Side-chain swaps in a minibinder against a Mycobacteriaceae tryptophanase

Target tryptophanase, possibly a single domain: MKATDRPRESTLAWDLIDHVREHLTDGERNTAFIALGVEDYPPVFRCVLEVVVRERISLPEEMVGQLRGWLEDYDRHRDFGTILARALGEPSS

Starting binder, 89 residues: SRREAKEALEELKRLVKKLEDHMKKKGGPLYEAVKPYLKLMNEKIDKAQELFDSGADPEEVLSFVNQAQGIYIDNTLEILKEDHRRNPQ

Here is the predicted structure of the unmutated complex.
């Protein structure tokens, strides 16, 4: 990781959307892309993780690490911990 | 259905207003670049609202909602993506 130990939230959000973009439904595209446009990143992450679970997409190891770092905030762990564990194939905990 | 069309229209209105307010706060060349597309999006939204209020077929209402979304994806989002690439935050 870089000196701050985490990528910027915006960079991660754009990278994740680019990774899964061909798997998004029309509704998912509209929701995620407008959220990106207003710099409201938690809905982008939720959308991507749901798509990853649904489509069984394999995330690159560096994105996995970035998502784990992003989760370290308590509110994010509460809101995203379960979906992130499912997307990564891990037990919920 | 008429309920589904109304829900889609109201959600898009909320999101476009949020986007517009965000871009006005940022101002500068980025705002100026997206402003014509925000205007076009709002024109399609206004048409969808007119049709909804007049009792038009929900599919016709959704057609204009989809046109506004298309303008965003094809134009506004590309401008924002390029700005992010140049100036990551």
């Amino acid at each position: 990781m870089k000196a701050t130990d985490r990528p910027r939230e915006s960079t991660l959000a754009w990278d994740l959307i680019d990774h899964v973009r061909e798997h998004l439904t029309d509704g998912e595209r509209n929701t995620a892309f407008i959220a990106l446009g207003v710099e409201d990143y938690p809905p982008v992450f939720r959308c991507v993780l749901e798509v990853v679970v649904r489509e069984r997409i394999s995330l690159p190891e560096e994105m996995v690490g970035q998502l784990r770092g992003w989760l370290e905030d308590y509110d994010r762990h509460r809101d995203f911990g379960t979906i992130l564990a499912r997307a990564l194939g891990e037990p919920s905990s | 259905s008429r309920r589904e069309a109304k829900e889609a229209l109201e959600e898009l209105k909320r999101l476009v207003k949020k986007l517009e307010d965000h871009m006005k706060k940022k101002g500068g060349p980025l705002y100026e670049a997206v402003k014509p597309y925000l205007k076009l999006m709002n024109e399609k939204i206004d048409k969808a609202q007119e049709l909804f209020d007049s009792g038009a077929d929900p599919e016709e209402v959704l057609s204009f909602v989809n046109q506004a979304q298309g303008i965003y994806i094809d134009n506004t989002l590309e401008i924002l993506k390029e700005d992010h690439r140049r100036n990551p935050q």

The site is mostly helical. At the start, binder helix 1 lies against target I34, G37 and V38 and pairs lysines with the acidic target loop residues E39 and D40. Helix 3 covers target W14, N30, F33 and I34.

Every structure here is computed, and every binding outcome is inferred from those models rather than measured. Each design is compared with the reference, the best binder so far. Residues belong to the binder unless marked as the target's.

1. What is the binding outcome of Y72F with L77T? Result: Improved predicted binding. On helix 3, F72 gives up tyrosine's hydrogen bond to the target F33 backbone, keeps packing against target F33 and I34, and adds target N30. The smaller T77 keeps target F33 but loses target W14. Neither swap is isolated, and both enter the reference.

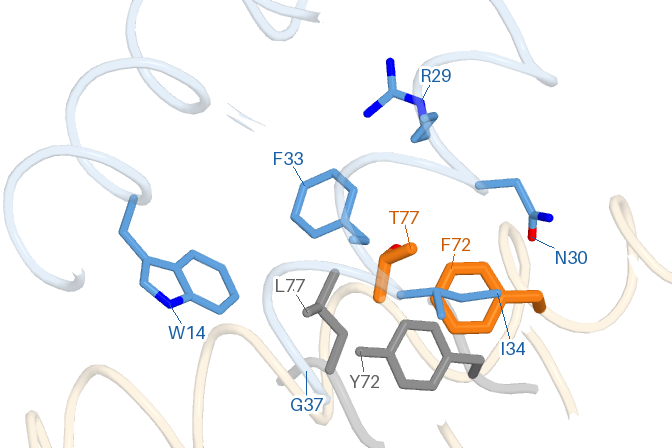
Y72F and L77T near target W14, N30, F33 and I34, with old side chains gray, new ones orange and target residues blue. Only one of the repeated predictions is pictured each time, with dashes for its possible hydrogen bonds; some don't hold up in repeat predictions, and the text doesn't count them.

2. Does binding drop with T77F? Result: No, it is predicted to hold steady. The ring reaches target W14 and L36 as well as F33, but L80 leaves target G37, perhaps offsetting the gain. The reference keeps T77.

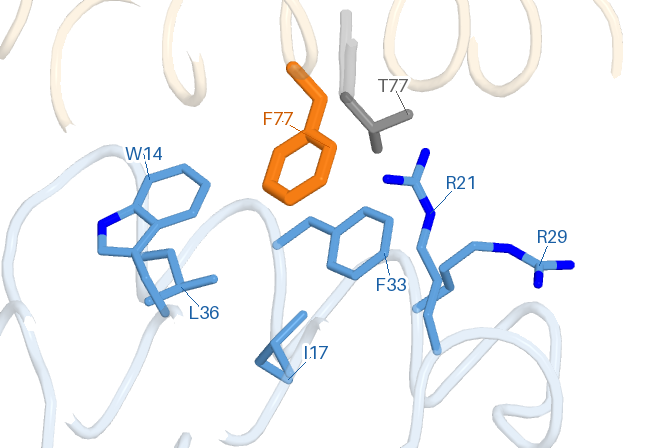
T77F beside target W14, F33 and L36.

3. Does H22V reduce affinity? Result: Yes, modelled affinity decreases. On helix 1, histidine touches target V38 and E39, whereas valine reaches only the first. A short, nonpolar side chain probably suits this acidic edge less well. H22 stays.

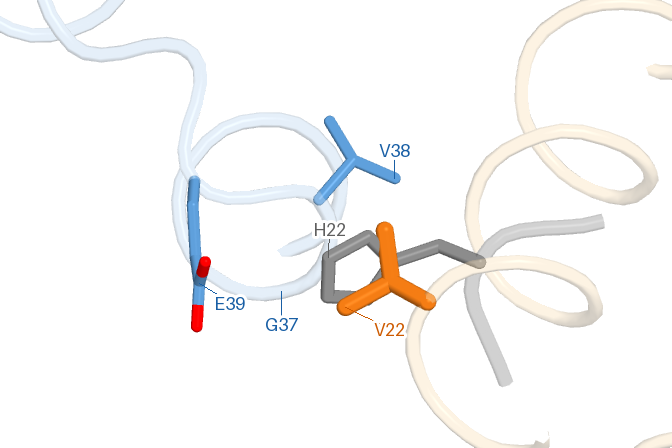
H22V beside target G37, V38 and E39.

4. Good or bad for binding: H22Y with F72V? Result: Very bad, by prediction. The binder cannot be placed reliably, so new contacts are unknown. Tyrosine may crowd target V38 and E39, or valine may cover too little of target F33 and I34. Neither is kept.

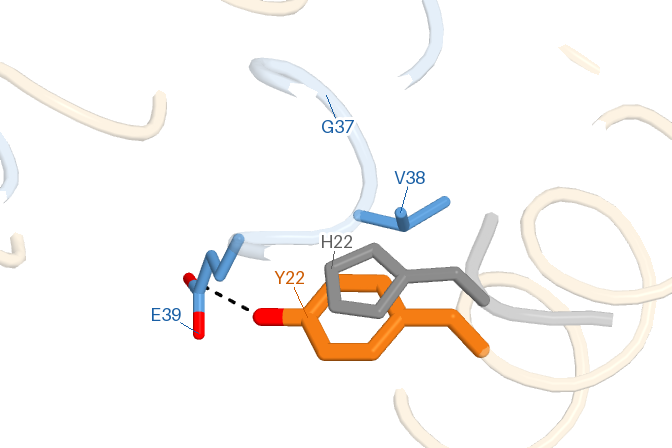
H22Y near target V38 and E39.

5. After H22R, F72Q and Q89D, does the binder attach better? Result: No, it is expected to attach less well. R22 forms a salt bridge with target E39, but polar Q72 loses target F33, a plausible cost. Loop position 89 only grazes the target before and after. The reference stands.

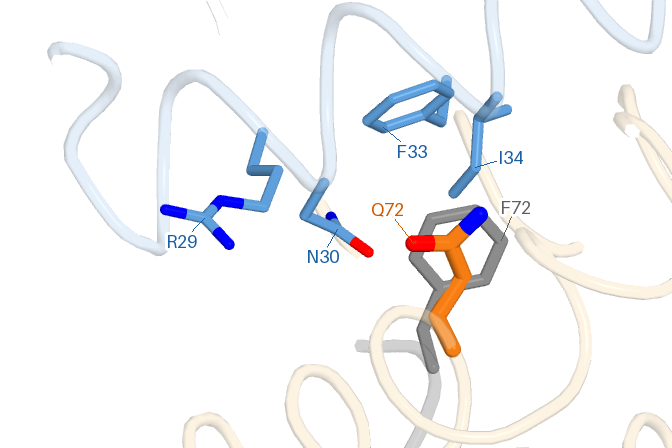
F72Q beside target N30, F33 and I34.

6. How does binding fare with L15K, T77F and P88R? Result: Predicted binding improves. On helix 1, K15 still packs against target I34 and now hydrogen-bonds to target T31. F77 spans target W14, F33 and L36, and R88 pairs with target D15 where proline had no lasting contact. T77F alone was neutral, suggesting that the new polar contacts help. All three are carried forward.

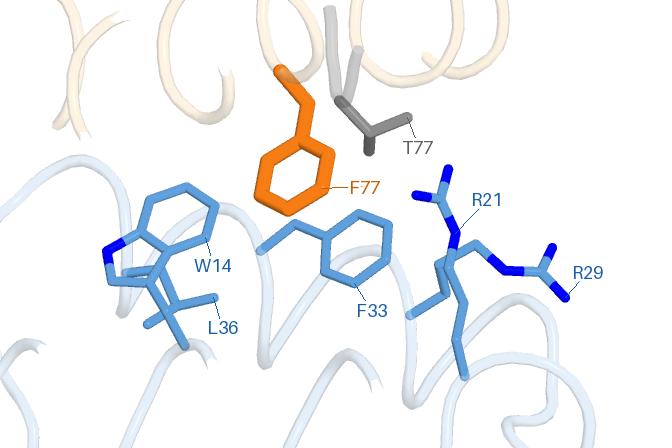
T77F among target W14, R21, F33 and L36.

7. Does binding drop with F72I, F77V and E78W? Result: Yes, it drops sharply in the model. I72 loses the ring's hold on target F33 and I34, V77 falls short of target L36, and W78 forfeits a salt bridge to target R21. R88 also parts from target D15. Any of these losses could matter, and the swaps are discarded.

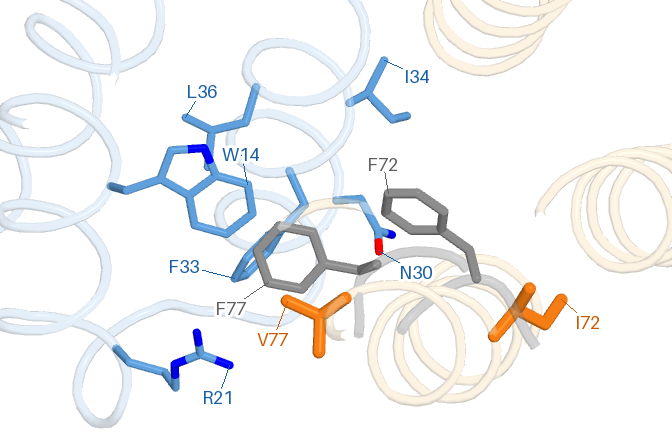
F77V and F72I near target W14, F33, I34 and L36.

8. Does F72Y reduce affinity? Result: Yes, computed affinity decreases. Tyrosine retains the packing against target F33 and I34 and restores the hydrogen bond to the target backbone. Taking its hydroxyl out of water may cost more than that bond repays. F72 stays.

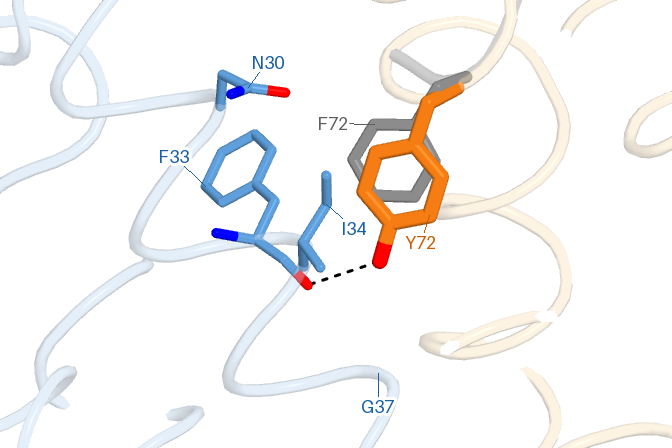
F72Y beside target F33 and I34.

9. Good or bad for binding: F72Y with R88H? Result: Bad, in the prediction. Y72 again bonds to the target F33 backbone, while the shorter, mostly neutral H88 loses the salt bridge to target D15. Since F72Y is unfavorable alone, histidine's share is unclear. Neither is kept.

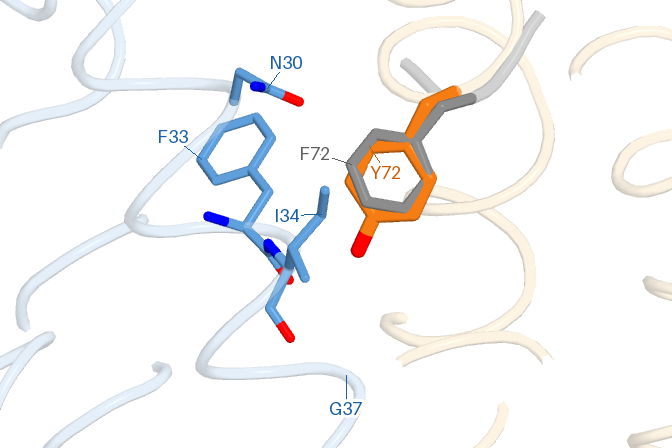
F72Y among target N30, F33, I34 and G37.

10. After F77I, K81N and H84S, does the binder attach better? Result: No, it is predicted to attach far less well. All three original side chains touch target W14, and K81 also pairs with target D18. Smaller replacements may uncover that tryptophan, though the model gives no dependable arrangement to check. The reference stands.

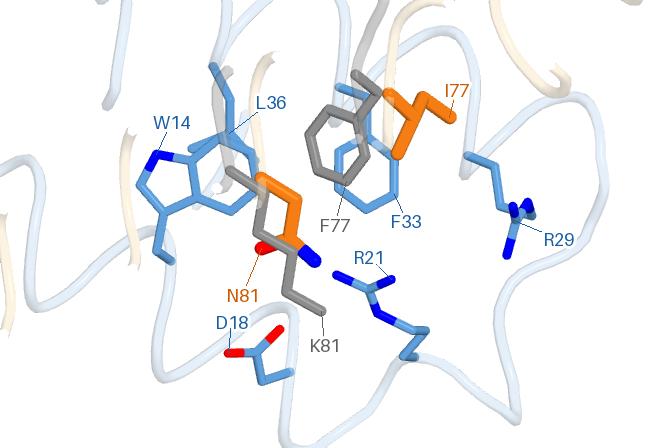
F77I and K81N near target W14, D18 and F33.

11. What is the binding outcome of L19M with F72V? Result: Severely impaired predicted binding. In the reference, L19 on helix 1 meets target G37 and V38, and F72 meets target F33 and I34. The variant's placement is uncertain. Losing the ring is a suspect, as in design 4, but methionine may contribute. Both are dropped.

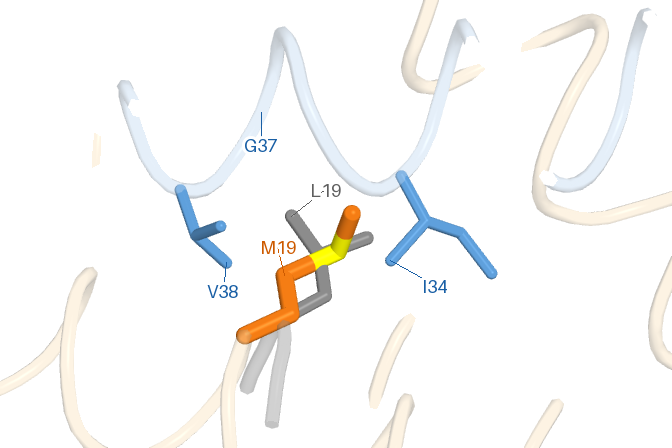
L19M beside target I34, G37 and V38.

12. Does binding drop with L19I, F77M and L80P? Result: Yes, predicted binding falls steeply, and no trustworthy complex emerges. L80 only skims target W14 and G37, but proline could distort helix 3. The other swaps reshape side chains facing target V38 and F33. None is kept.

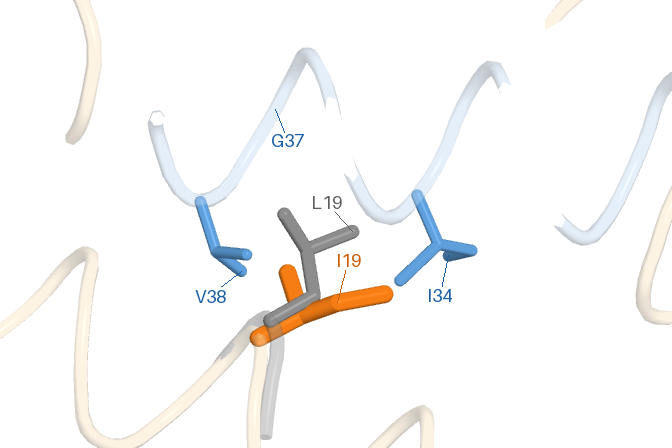
L19I, laid onto the earlier design's pose, near target I34, G37 and V38.

13. Does Q69W reduce affinity? Result: No, predicted affinity increases greatly. Glutamine at this helix 3 position touches only target N30, while tryptophan also reaches target I34, probably burying more nonpolar surface. The gain comes even though K15 loses its hydrogen bond to target T31. W69 joins the reference.

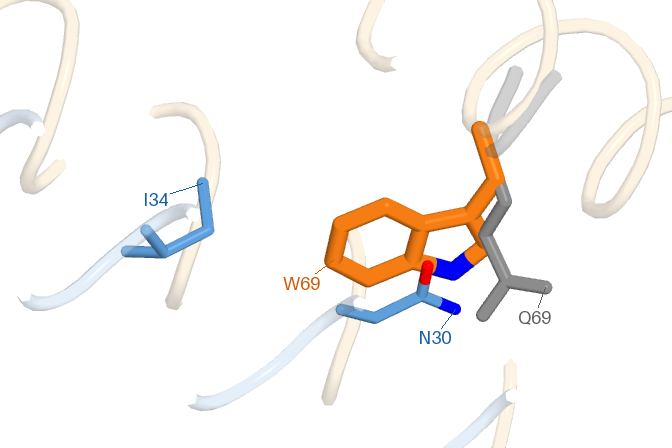
Q69W beside target N30 and I34.

14. Good or bad for binding: L19G, E78R and R88M? Result: Bad, as modelled. Glycine gives up leucine's packing across target I34, G37 and V38 and may loosen helix 1. Uncharged M88 loses the pairing with target D15, while position 78 has little contact either way. The reference is unchanged.

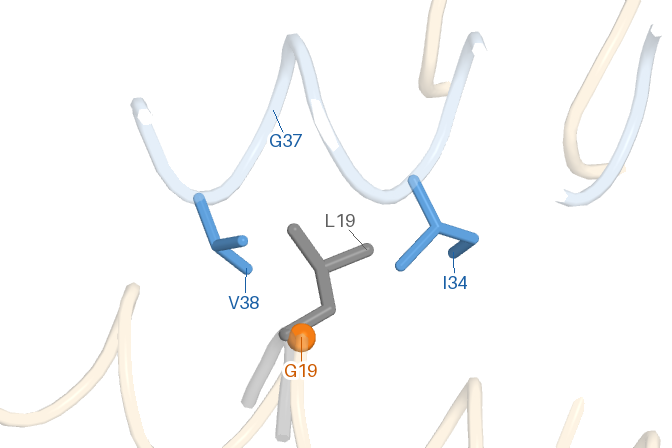
L19G beside target I34, G37 and V38.

15. After K15L, W69Q and F77L, does the binder attach better? Result: No, it is expected to attach much less well. These starting residues bring back contacts from L15 to target T31 and a hydrogen bond from Q69 to target N30. However, Q69 misses target I34 and L77 misses target L36. Design 13 suggests that losing tryptophan matters. The reference stands.

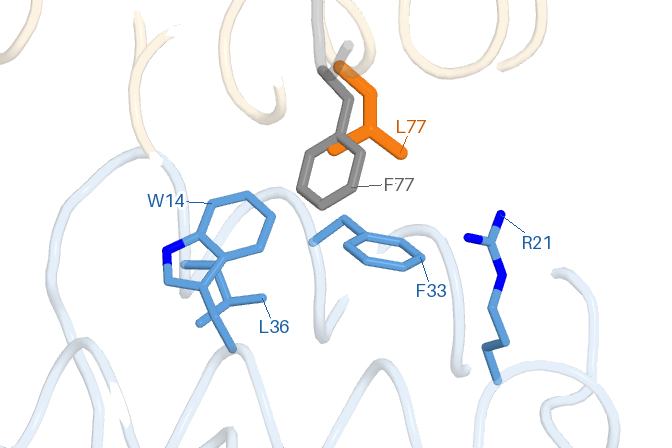
F77L beside target W14, F33 and L36.

16. How does binding fare with K18H, L19F and E78P? Result: Predicted binding is about unchanged. H18 keeps target V38 but loses the salt bridge to target D40, and F19 covers the same patch as leucine. P78 makes no lasting contact, and the contacts do not explain why a helical proline is tolerated. None is adopted.

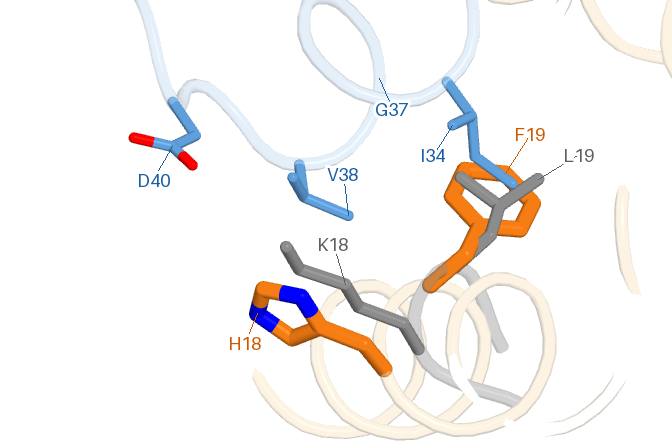
L19F and K18H near target I34, V38 and D40.

17. Does binding drop with K15I, F72V and R88H? Result: Yes, computed binding drops a long way. I15 holds target I34, but V72 loses it, and H88 trades target D15 for target P7 and S10. K18 and L19 also lose contacts, hinting that the binder shifts. All three swaps are discarded.

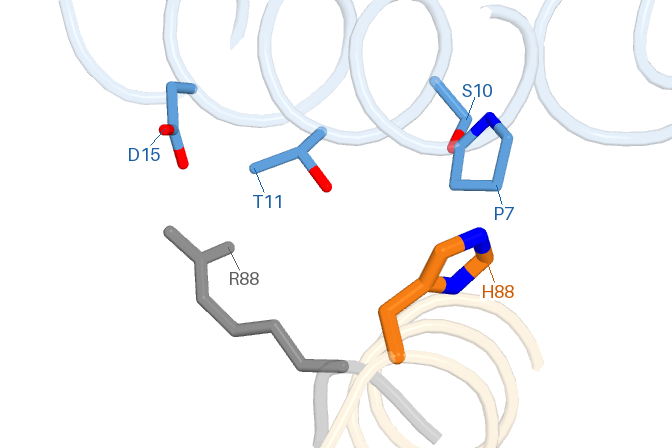
R88H near target P7, S10, T11 and D15.

18. Does I73V with F77Y reduce affinity? Result: No, modelled affinity seems steady. V73 still touches target R29 and F33, and Y77 still spans target W14, F33 and L36, so these conservative swaps appear to preserve the fit. E78 gains a salt bridge to target R21 without evident benefit. The reference stays.

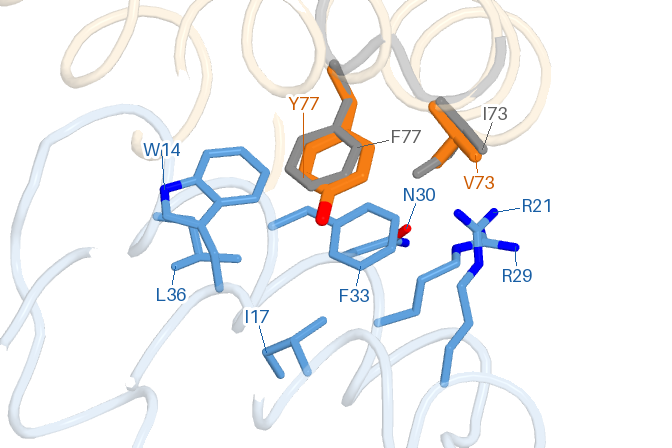
F77Y and I73V near target W14, R29, F33 and L36.

19. Good or bad for binding: L19K, K26L and L80V? Result: Very bad, by prediction, with no reliable docking. K19 puts a charge where leucine met nonpolar target I34 and V38, and L26 cannot keep the salt bridge to target E39. V80 shortens a marginal contact. The cause is not isolated, and none is kept.

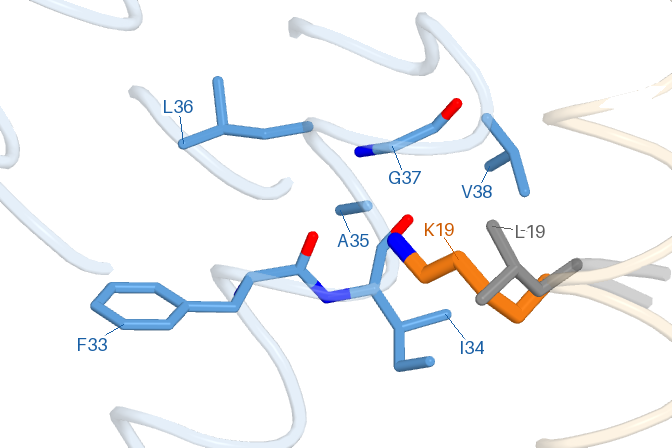
L19K, laid onto the earlier design's pose, near target I34, G37 and V38.

The best overall is design 13, which carries L15K, Q69W, Y72F, L77F and P88R. Its interface is modelled with confidence, and it is predicted to bind far better than the start.

Final binder: SRREAKEALEELKRKVKKLEDHMKKKGGPLYEAVKPYLKLMNEKIDKAQELFDSGADPEEVLSFVNQAWGIFIDNTFEILKEDHRRNRQ

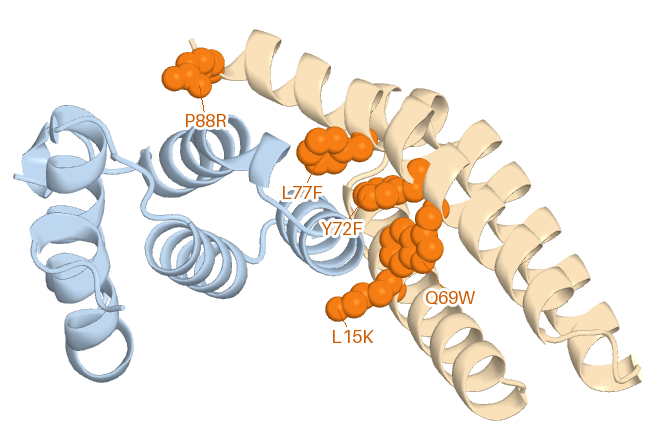
The final complex, with the target pale blue, the binder pale orange and side chains that differ from the start as orange spheres.

What does this target want from a binder? The predictions favor an aromatic face on helix 3: tryptophan at 69 over target N30 and I34, and phenylalanine at 72 over target F33 and I34. Single swaps support both. At 77, phenylalanine or tyrosine spans target W14, F33 and L36, although phenylalanine alone brings no gain over threonine.

On helix 1, they favor a sizeable nonpolar residue at 19 and histidine at 22, both against target V38. The best model also has K15 against target I34, K81 and H84 against target W14, and positive K18, K26 and R88 paired with target D40, E39 and D15, respectively. Apart from H22, these are tested only in combined swaps.

The predictions disfavor tyrosine at 72 despite its extra hydrogen bond, and every design without a ring there fares worse. More tentatively, they argue against glycine or lysine at 19, proline at 80, and shrinking several side chains around target W14 at once.